Side-chain changes in a minibinder against a Hymenobacter TonB family protein

The target was an energy transducer TonB family protein from Hymenobacter, possibly a single domain of it.

Target sequence: MQCLPSFAGGQEALDELLRKKIKRPSGPRQRGTVQVSFVVLTTGGVSNVHIKPGNGLAPAYDAAMISAINSLPAAFQPGGCNGNARAMEITIPYTFR

Starting 66-residue minibinder: MTFNEAFELADEELERRRAEGDRNPSVSFTATDENGKRYRLDFYLRPEPDADGDYVIVMPPPIPLD

The two are predicted to dock like this:
Amino acid sequence: MQCLPSFAGGQEALDELLRKKIKRPSGPRQRGTVQVSFVVLTTGGVSNVHIKPGNGLAPAYDAAMISAINSLPAAFQPGGCNGNARAMEITIPYTFR
Amino acid sequence: MTFNEAFELADEELERRRAEGDRNPSVSFTATDENGKRYRLDFYLRPEPDADGDYVIVMPPPIPLD
Repeated sequence: MQCLPSFAGGQEALDELLRKKIKRPSGPRQRGTVQVSFVVLTTGGVSNVHIKPGNGLAPAYDAAMISAINSLPAAFQPGGCNGNARAMEITIPYTFR
Repeated sequence: MTFNEAFELADEELERRRAEGDRNPSVSFTATDENGKRYRLDFYLRPEPDADGDYVIVMPPPIPLD
């Protein structure tokens, strides 16, 4: 039994959905990885989407990532073991190539 | 131990410490993933519950040890 939060369909499904939702900002092309932190609620939704200091790339890129995470469906399996759901904050990377 | 075992221990211990008055309890474990790779896992509890009354465990990205 998985006790840590996971997205329905797994990481591949999450990556595919993020690629569709994230749009590269206009202006000078920047490459790098954004680390986004958010809470997976006991309902399977997300809240408190933010980028901690030092984890961003540039304001427009950071905003695009936050917006994409906020638009995800409530399709996370919440954290918790043995049927005891637990709200957990996790951090995921996304790389702008 | 596995990541699931570490989480189960963390959940129990953090809640115990919170109930005893620790506003920012934290624990750490060495855990092994399904491929045998070892990590340090850090867990801590936010001092305030969310809007639904649930305390939030924060797990930063695991730190590889190998």

All structures and effects on binding described here were computed, not measured in experiments.

1. The first trial made the change Y44Q in the binder's second strand, and the modelled interaction became much stronger. Neither tyrosine nor glutamine held a steady contact with the target, although binder D54 gained a hydrogen bond to target T42. The effect may have been indirect, since the contacts at position 44 did not explain it. This variant became the current lead.

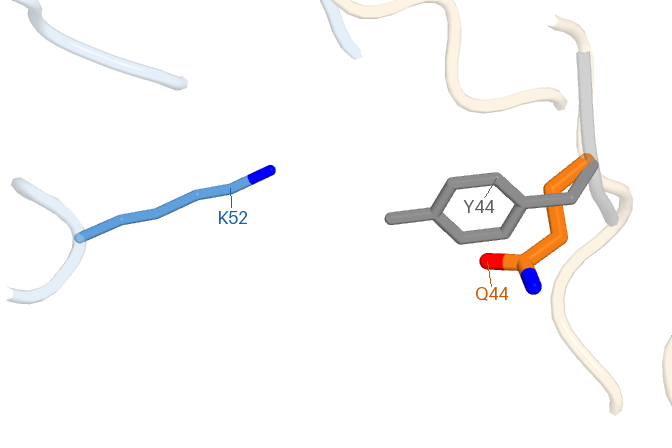
Y44Q near target K52, with the old side chain in gray, the new one in orange and target residues in blue. Dashes in these pictures mark polar contacts in a single prediction; the text follows the consensus of the predictions, so the two can differ.

2. F3Y, in the binder's first helix, produced a large predicted loss. F3 had rested against target L4, whereas the tyrosine variant could not be placed reliably on the target. Tyrosine adds only a hydroxyl to the ring, which suggested that this nonpolar site had little tolerance for a polar group. F3 was kept.

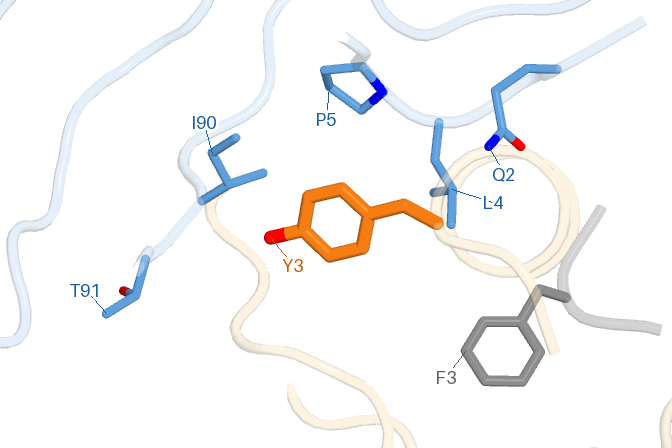
F3Y laid onto the earlier design's pose, with target Q2, L4, P5, I90 and T91.

3. M59F, in the binder's long C-terminal loop, was expected to enhance affinity. Methionine had touched target L4 and formed a backbone hydrogen bond with target E89. Phenylalanine preserved both and also reached target M88, plausibly because its broad ring filled the hydrophobic site better. The bond from binder D54 to target T42 disappeared, so it was apparently dispensable. The current lead now carried Y44Q and M59F.

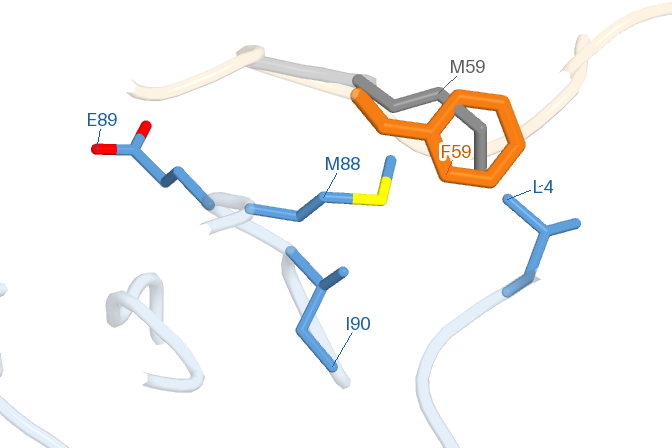
M59F beside target L4, M88, E89 and I90.

4. With F59K at the same loop position, the modelled interaction grew much weaker. Lysine still lay against target L4 and M88 and kept the backbone bond to E89, so the contacts alone did not account for the result. A charged side chain was probably costly in a hydrophobic site that had accepted methionine and favored phenylalanine. F59 stayed.

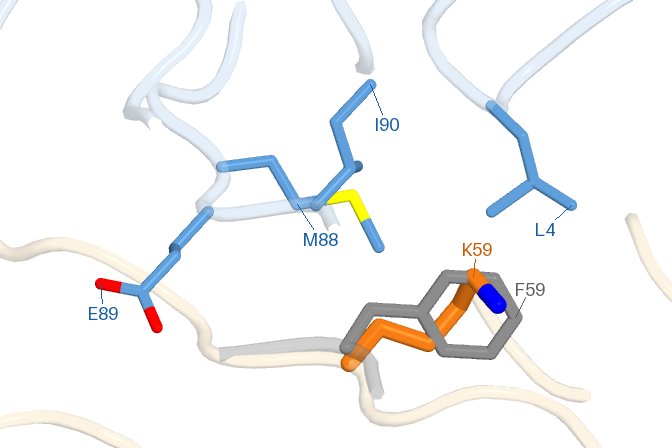
F59K beside target L4, M88, E89 and I90.

5. F7T, in the first helix, left predicted affinity about the same. F7 had spread across target C3, L4, G80, C81, R86 and M88, while the smaller threonine reached only C3, L4 and M88. Binder E15 gained a salt bridge to target R86, which may have offset the lost packing. The full aromatic ring thus seemed unnecessary, but the change was not carried forward.

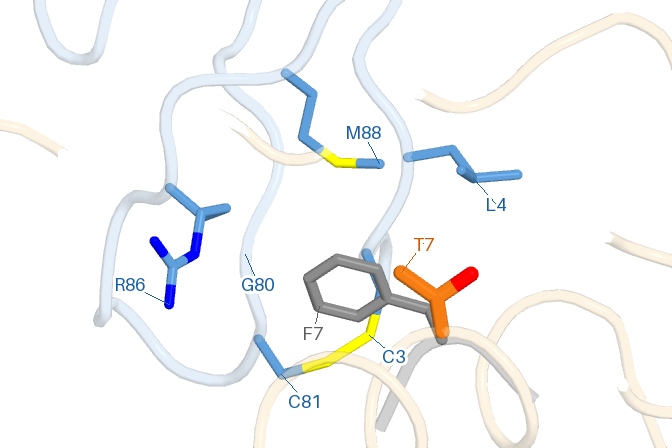
F7T with target C3, L4, G80, C81, R86 and M88.

6. One helical turn further along, D11S was expected to reduce affinity. D11 had formed a salt bridge with target R86, and serine made no lasting contact, presumably being too short to reach the arginine. Binder E15 paired with R86 instead, but this apparently did not compensate. The current lead retained D11.

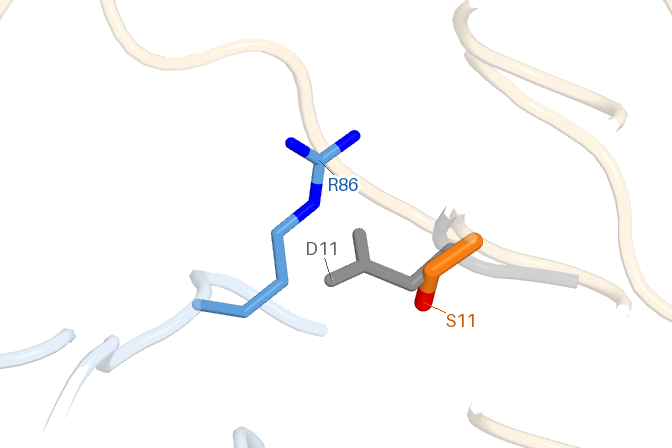
D11S opposite target R86.

7. V56W, in the C-terminal loop, gave a large predicted loss. Valine had nestled among target V39, A87, M88 and E89, of which tryptophan touched only V39 and A87. The salt bridge from binder R46 to target E89 and the backbone hydrogen bond from binder Y55 to target R86 also broke, although binder E15 gained a salt bridge to R86. The bulky indole probably kept the loop from seating closely, and the change was discarded.

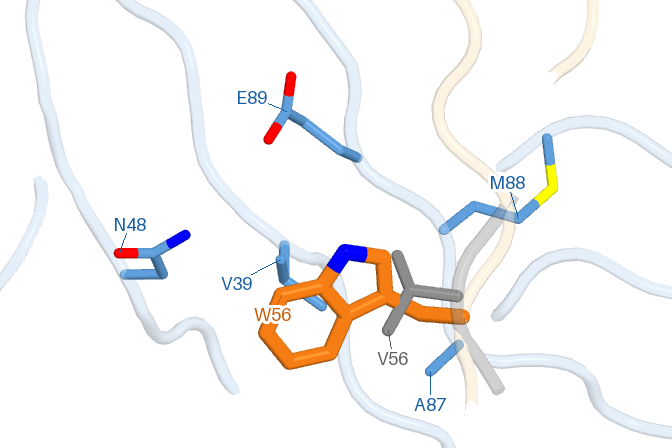
V56W among target V39, N48, A87, M88 and E89.

8. The helix change F3Q made the modelled interaction far weaker. In place of the phenylalanine's contact with target L4, there was no dependable bound arrangement to inspect. Together with F3Y, this suggested that position 3 needed a nonpolar side chain, since a polar group fared poorly with or without a ring. F3 remained.

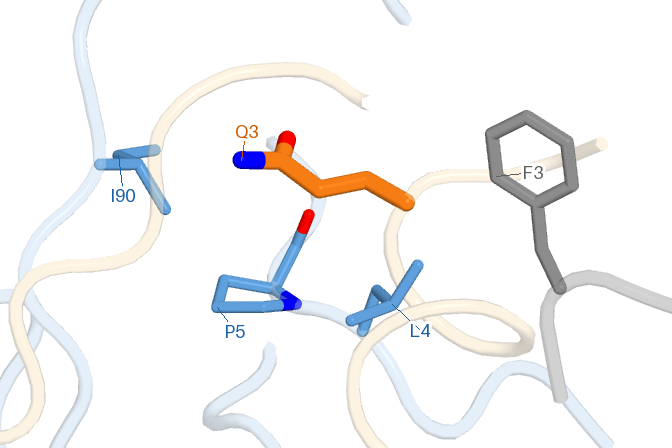
F3Q superimposed on the earlier design's pose, with target L4, P5 and I90.

9. D50E, which lengthened a binder loop side chain by one methylene, was expected to reduce affinity sharply. Aspartate had only grazed target L41 and A87, whereas glutamate formed a hydrogen bond to target S47. Binder D11 gained packing against target R86, but binder Y55 lost its backbone bond to that residue. The longer side chain may have shifted the loop, giving up a backbone interaction for a less useful one. The current lead was unchanged.

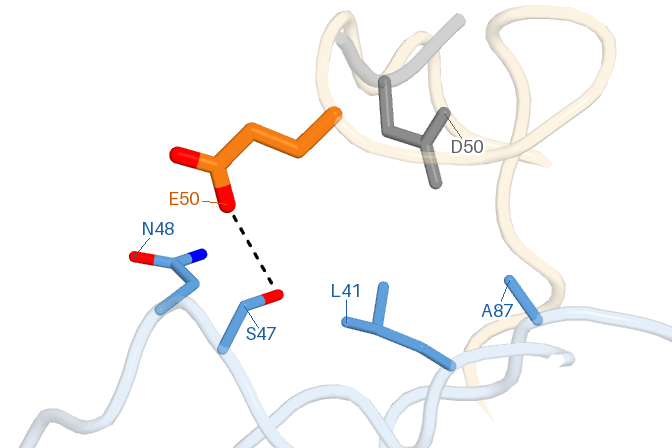
D50E near target L41, S47, N48 and A87.

10. F7Q, in the first helix, brought a large predicted loss. The broad patch that F7 had covered, including target C3, L4 and M88, could not be compared, because the variant's position on the target was uncertain. Since threonine had been tolerated, removal of the ring was not a sufficient explanation. Threonine's methyl group may have suited the nonpolar surface where glutamine's longer, amide-tipped chain did not. F7 was retained.

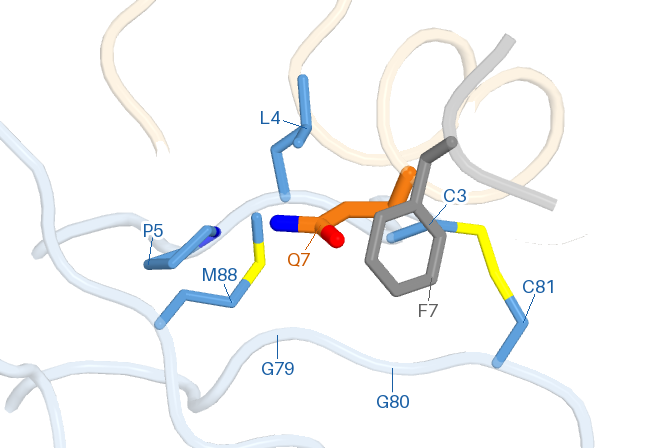
F7Q laid onto the earlier design's pose, with target C3, L4, P5, G79, G80, C81 and M88.

11. After P61K, near the binder's C-terminus, the modelled interaction was much weaker. Proline had lain against target T91, while lysine found no stable partner. Binder F3 and F7 both lost target L4, binder I57 lost target M88, and binder R46 came close to the like-charged target K52. Binder D50 gained packing with target L41 and binder D54 a hydrogen bond to target T42. Such widespread shifts suggested that the rigid proline had helped to position the whole interface, and it was kept.

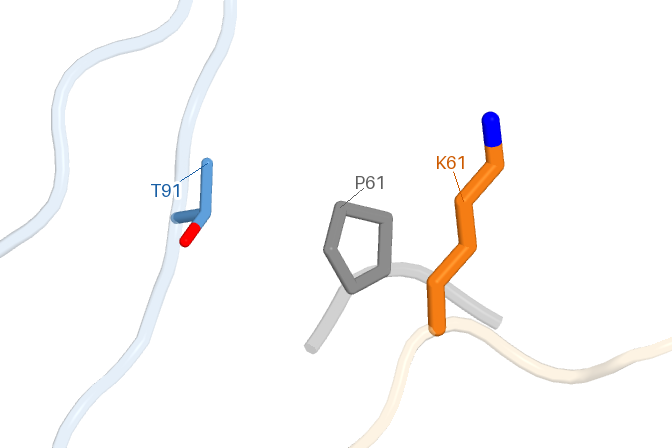
P61K beside target T91.

12. E8L, in the first helix, made no appreciable difference to predicted affinity. Glutamate had leaned on target C81, which leucine only brushed, and binder F7 also lost contact with that cysteine. Contact with C81 therefore appeared to matter little, and extra hydrophobicity here offered no evident benefit. The change was not adopted.

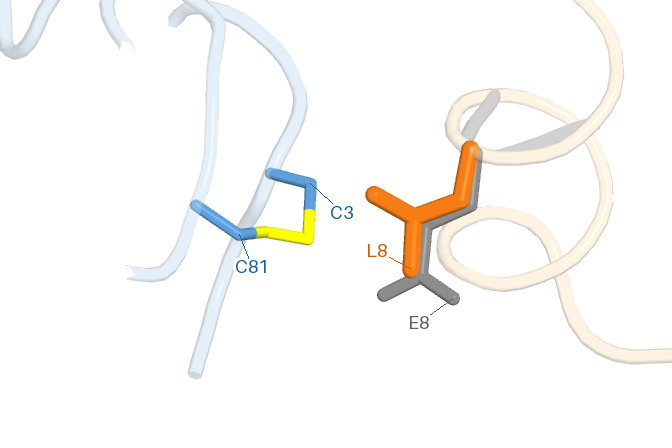
E8L near target C3 and C81.

13. The loop change D54L resulted in a predicted loss. Aspartate had been in marginal contact with target T42 and A87, and leucine only skimmed T42, while binder V56 lost its contact with target E89. With so little direct contact, the aspartate may have served mainly to shape the loop, as this residue often does in turns. D54 stayed in the current lead.

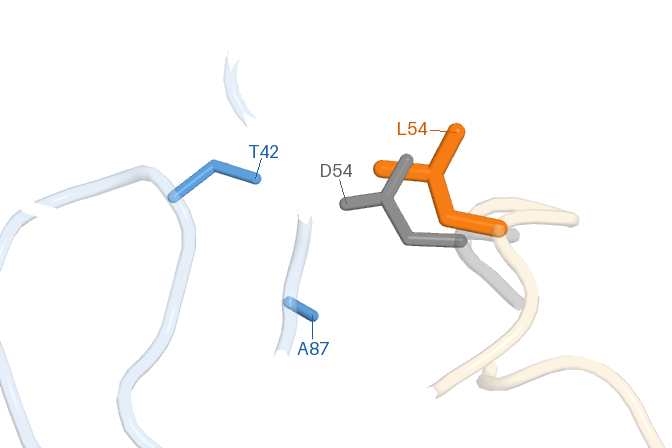
D54L near target T42 and A87.

14. V56K, in the same loop, was expected to reduce affinity greatly. Lysine kept valine's contacts with target V39, A87 and E89 but lost M88, and it formed no salt bridge with the nearby E89. Binder R46 lost its own salt bridge to E89, and binder F7 and Y55 lost their packing and backbone bond, respectively, with target R86. Like tryptophan, lysine was probably too large, with its charge a possible further burden. Valine was retained.

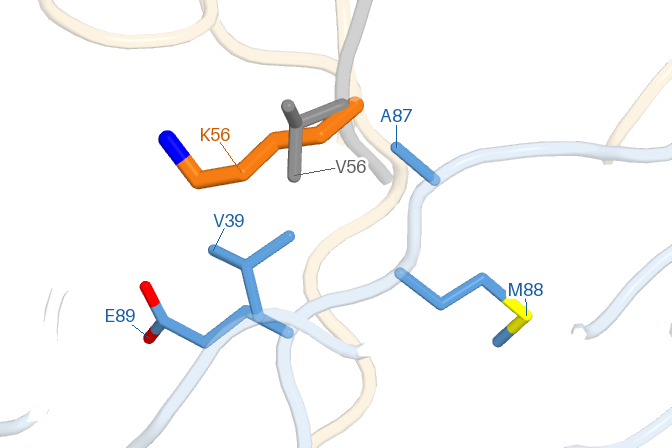
V56K among target V39, A87, M88 and E89.

15. With D11N in the first helix, the modelled interaction was essentially unchanged. The salt bridge to target R86 became a hydrogen bond, and binder E15 gained a salt bridge to the same arginine. E15 had done this in the weaker serine variant too, so the difference probably lay in asparagine's own ability to reach R86. The current lead kept its aspartate.

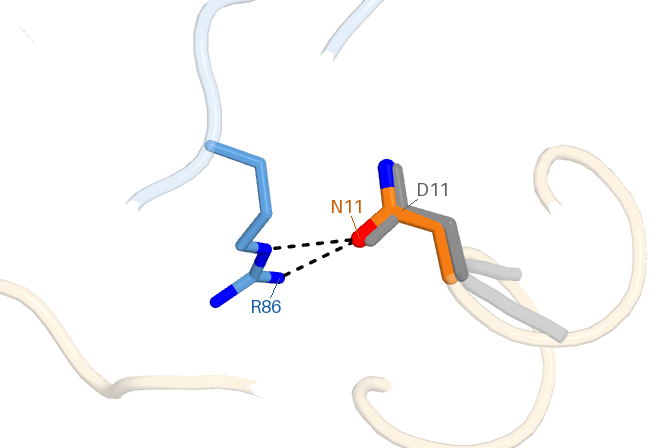
D11N opposite target R86.

16. V56F, in the C-terminal loop, led to a large predicted loss. Phenylalanine touched target V39, A87 and E89 but, unlike valine, missed M88. Binder F3 lost target L4, binder F7 lost target R86, and the salt bridge from binder R46 to target E89 broke, although binder E15 gained one to R86. Every larger residue tried at position 56 had cost both the M88 contact and the R46 bridge, which pointed to a tight limit on size. The change was rejected.

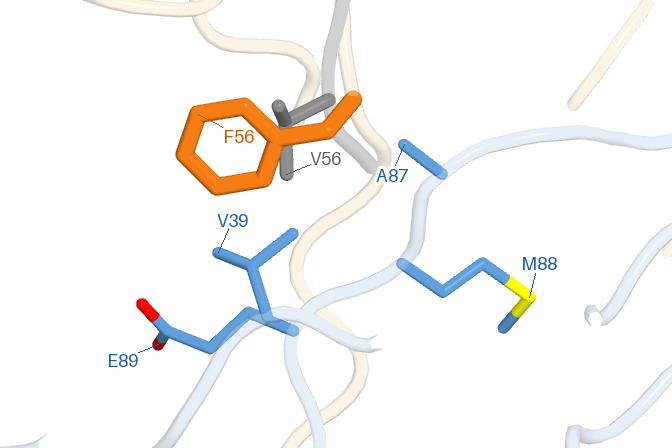
V56F among target V39, A87, M88 and E89.

The best design overall carried Y44Q and M59F. Its modelled interaction was much stronger than that of the starting design, and its interface was predicted with confidence.

Final sequence: MTFNEAFELADEELERRRAEGDRNPSVSFTATDENGKRYRLDFQLRPEPDADGDYVIVFPPPIPLD

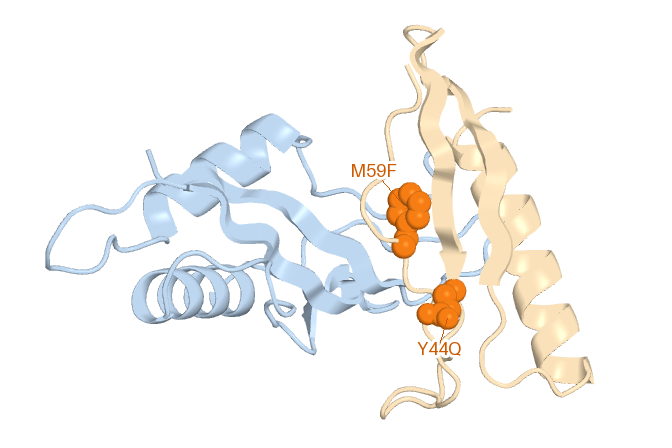
The final complex, with the target in pale blue, the binder in pale orange and the side chains changed by Y44Q and M59F as orange spheres.

Against this target, the predictions favored a binder that paired its backbone with the target's through hydrogen bonds from I57 and F59 to target A87 and E89, and that covered the hydrophobic patch around target L4 and M88. They favored phenylalanine at binder positions 3 and 59, a compact valine at 56 and proline at 61 against target T91. Position 7 accepted phenylalanine or threonine. Around this core, they favored aspartate or asparagine at 11 to engage target R86, and the better designs kept the salt bridge from binder R46 to target E89. Positions with little direct contact also mattered, with glutamine preferred to tyrosine at 44 and aspartate preferred at 50 and 54. The predictions argued against polar groups at 3, glutamine at 7, serine at 11, lysine at 59 or 61, and larger side chains at 56.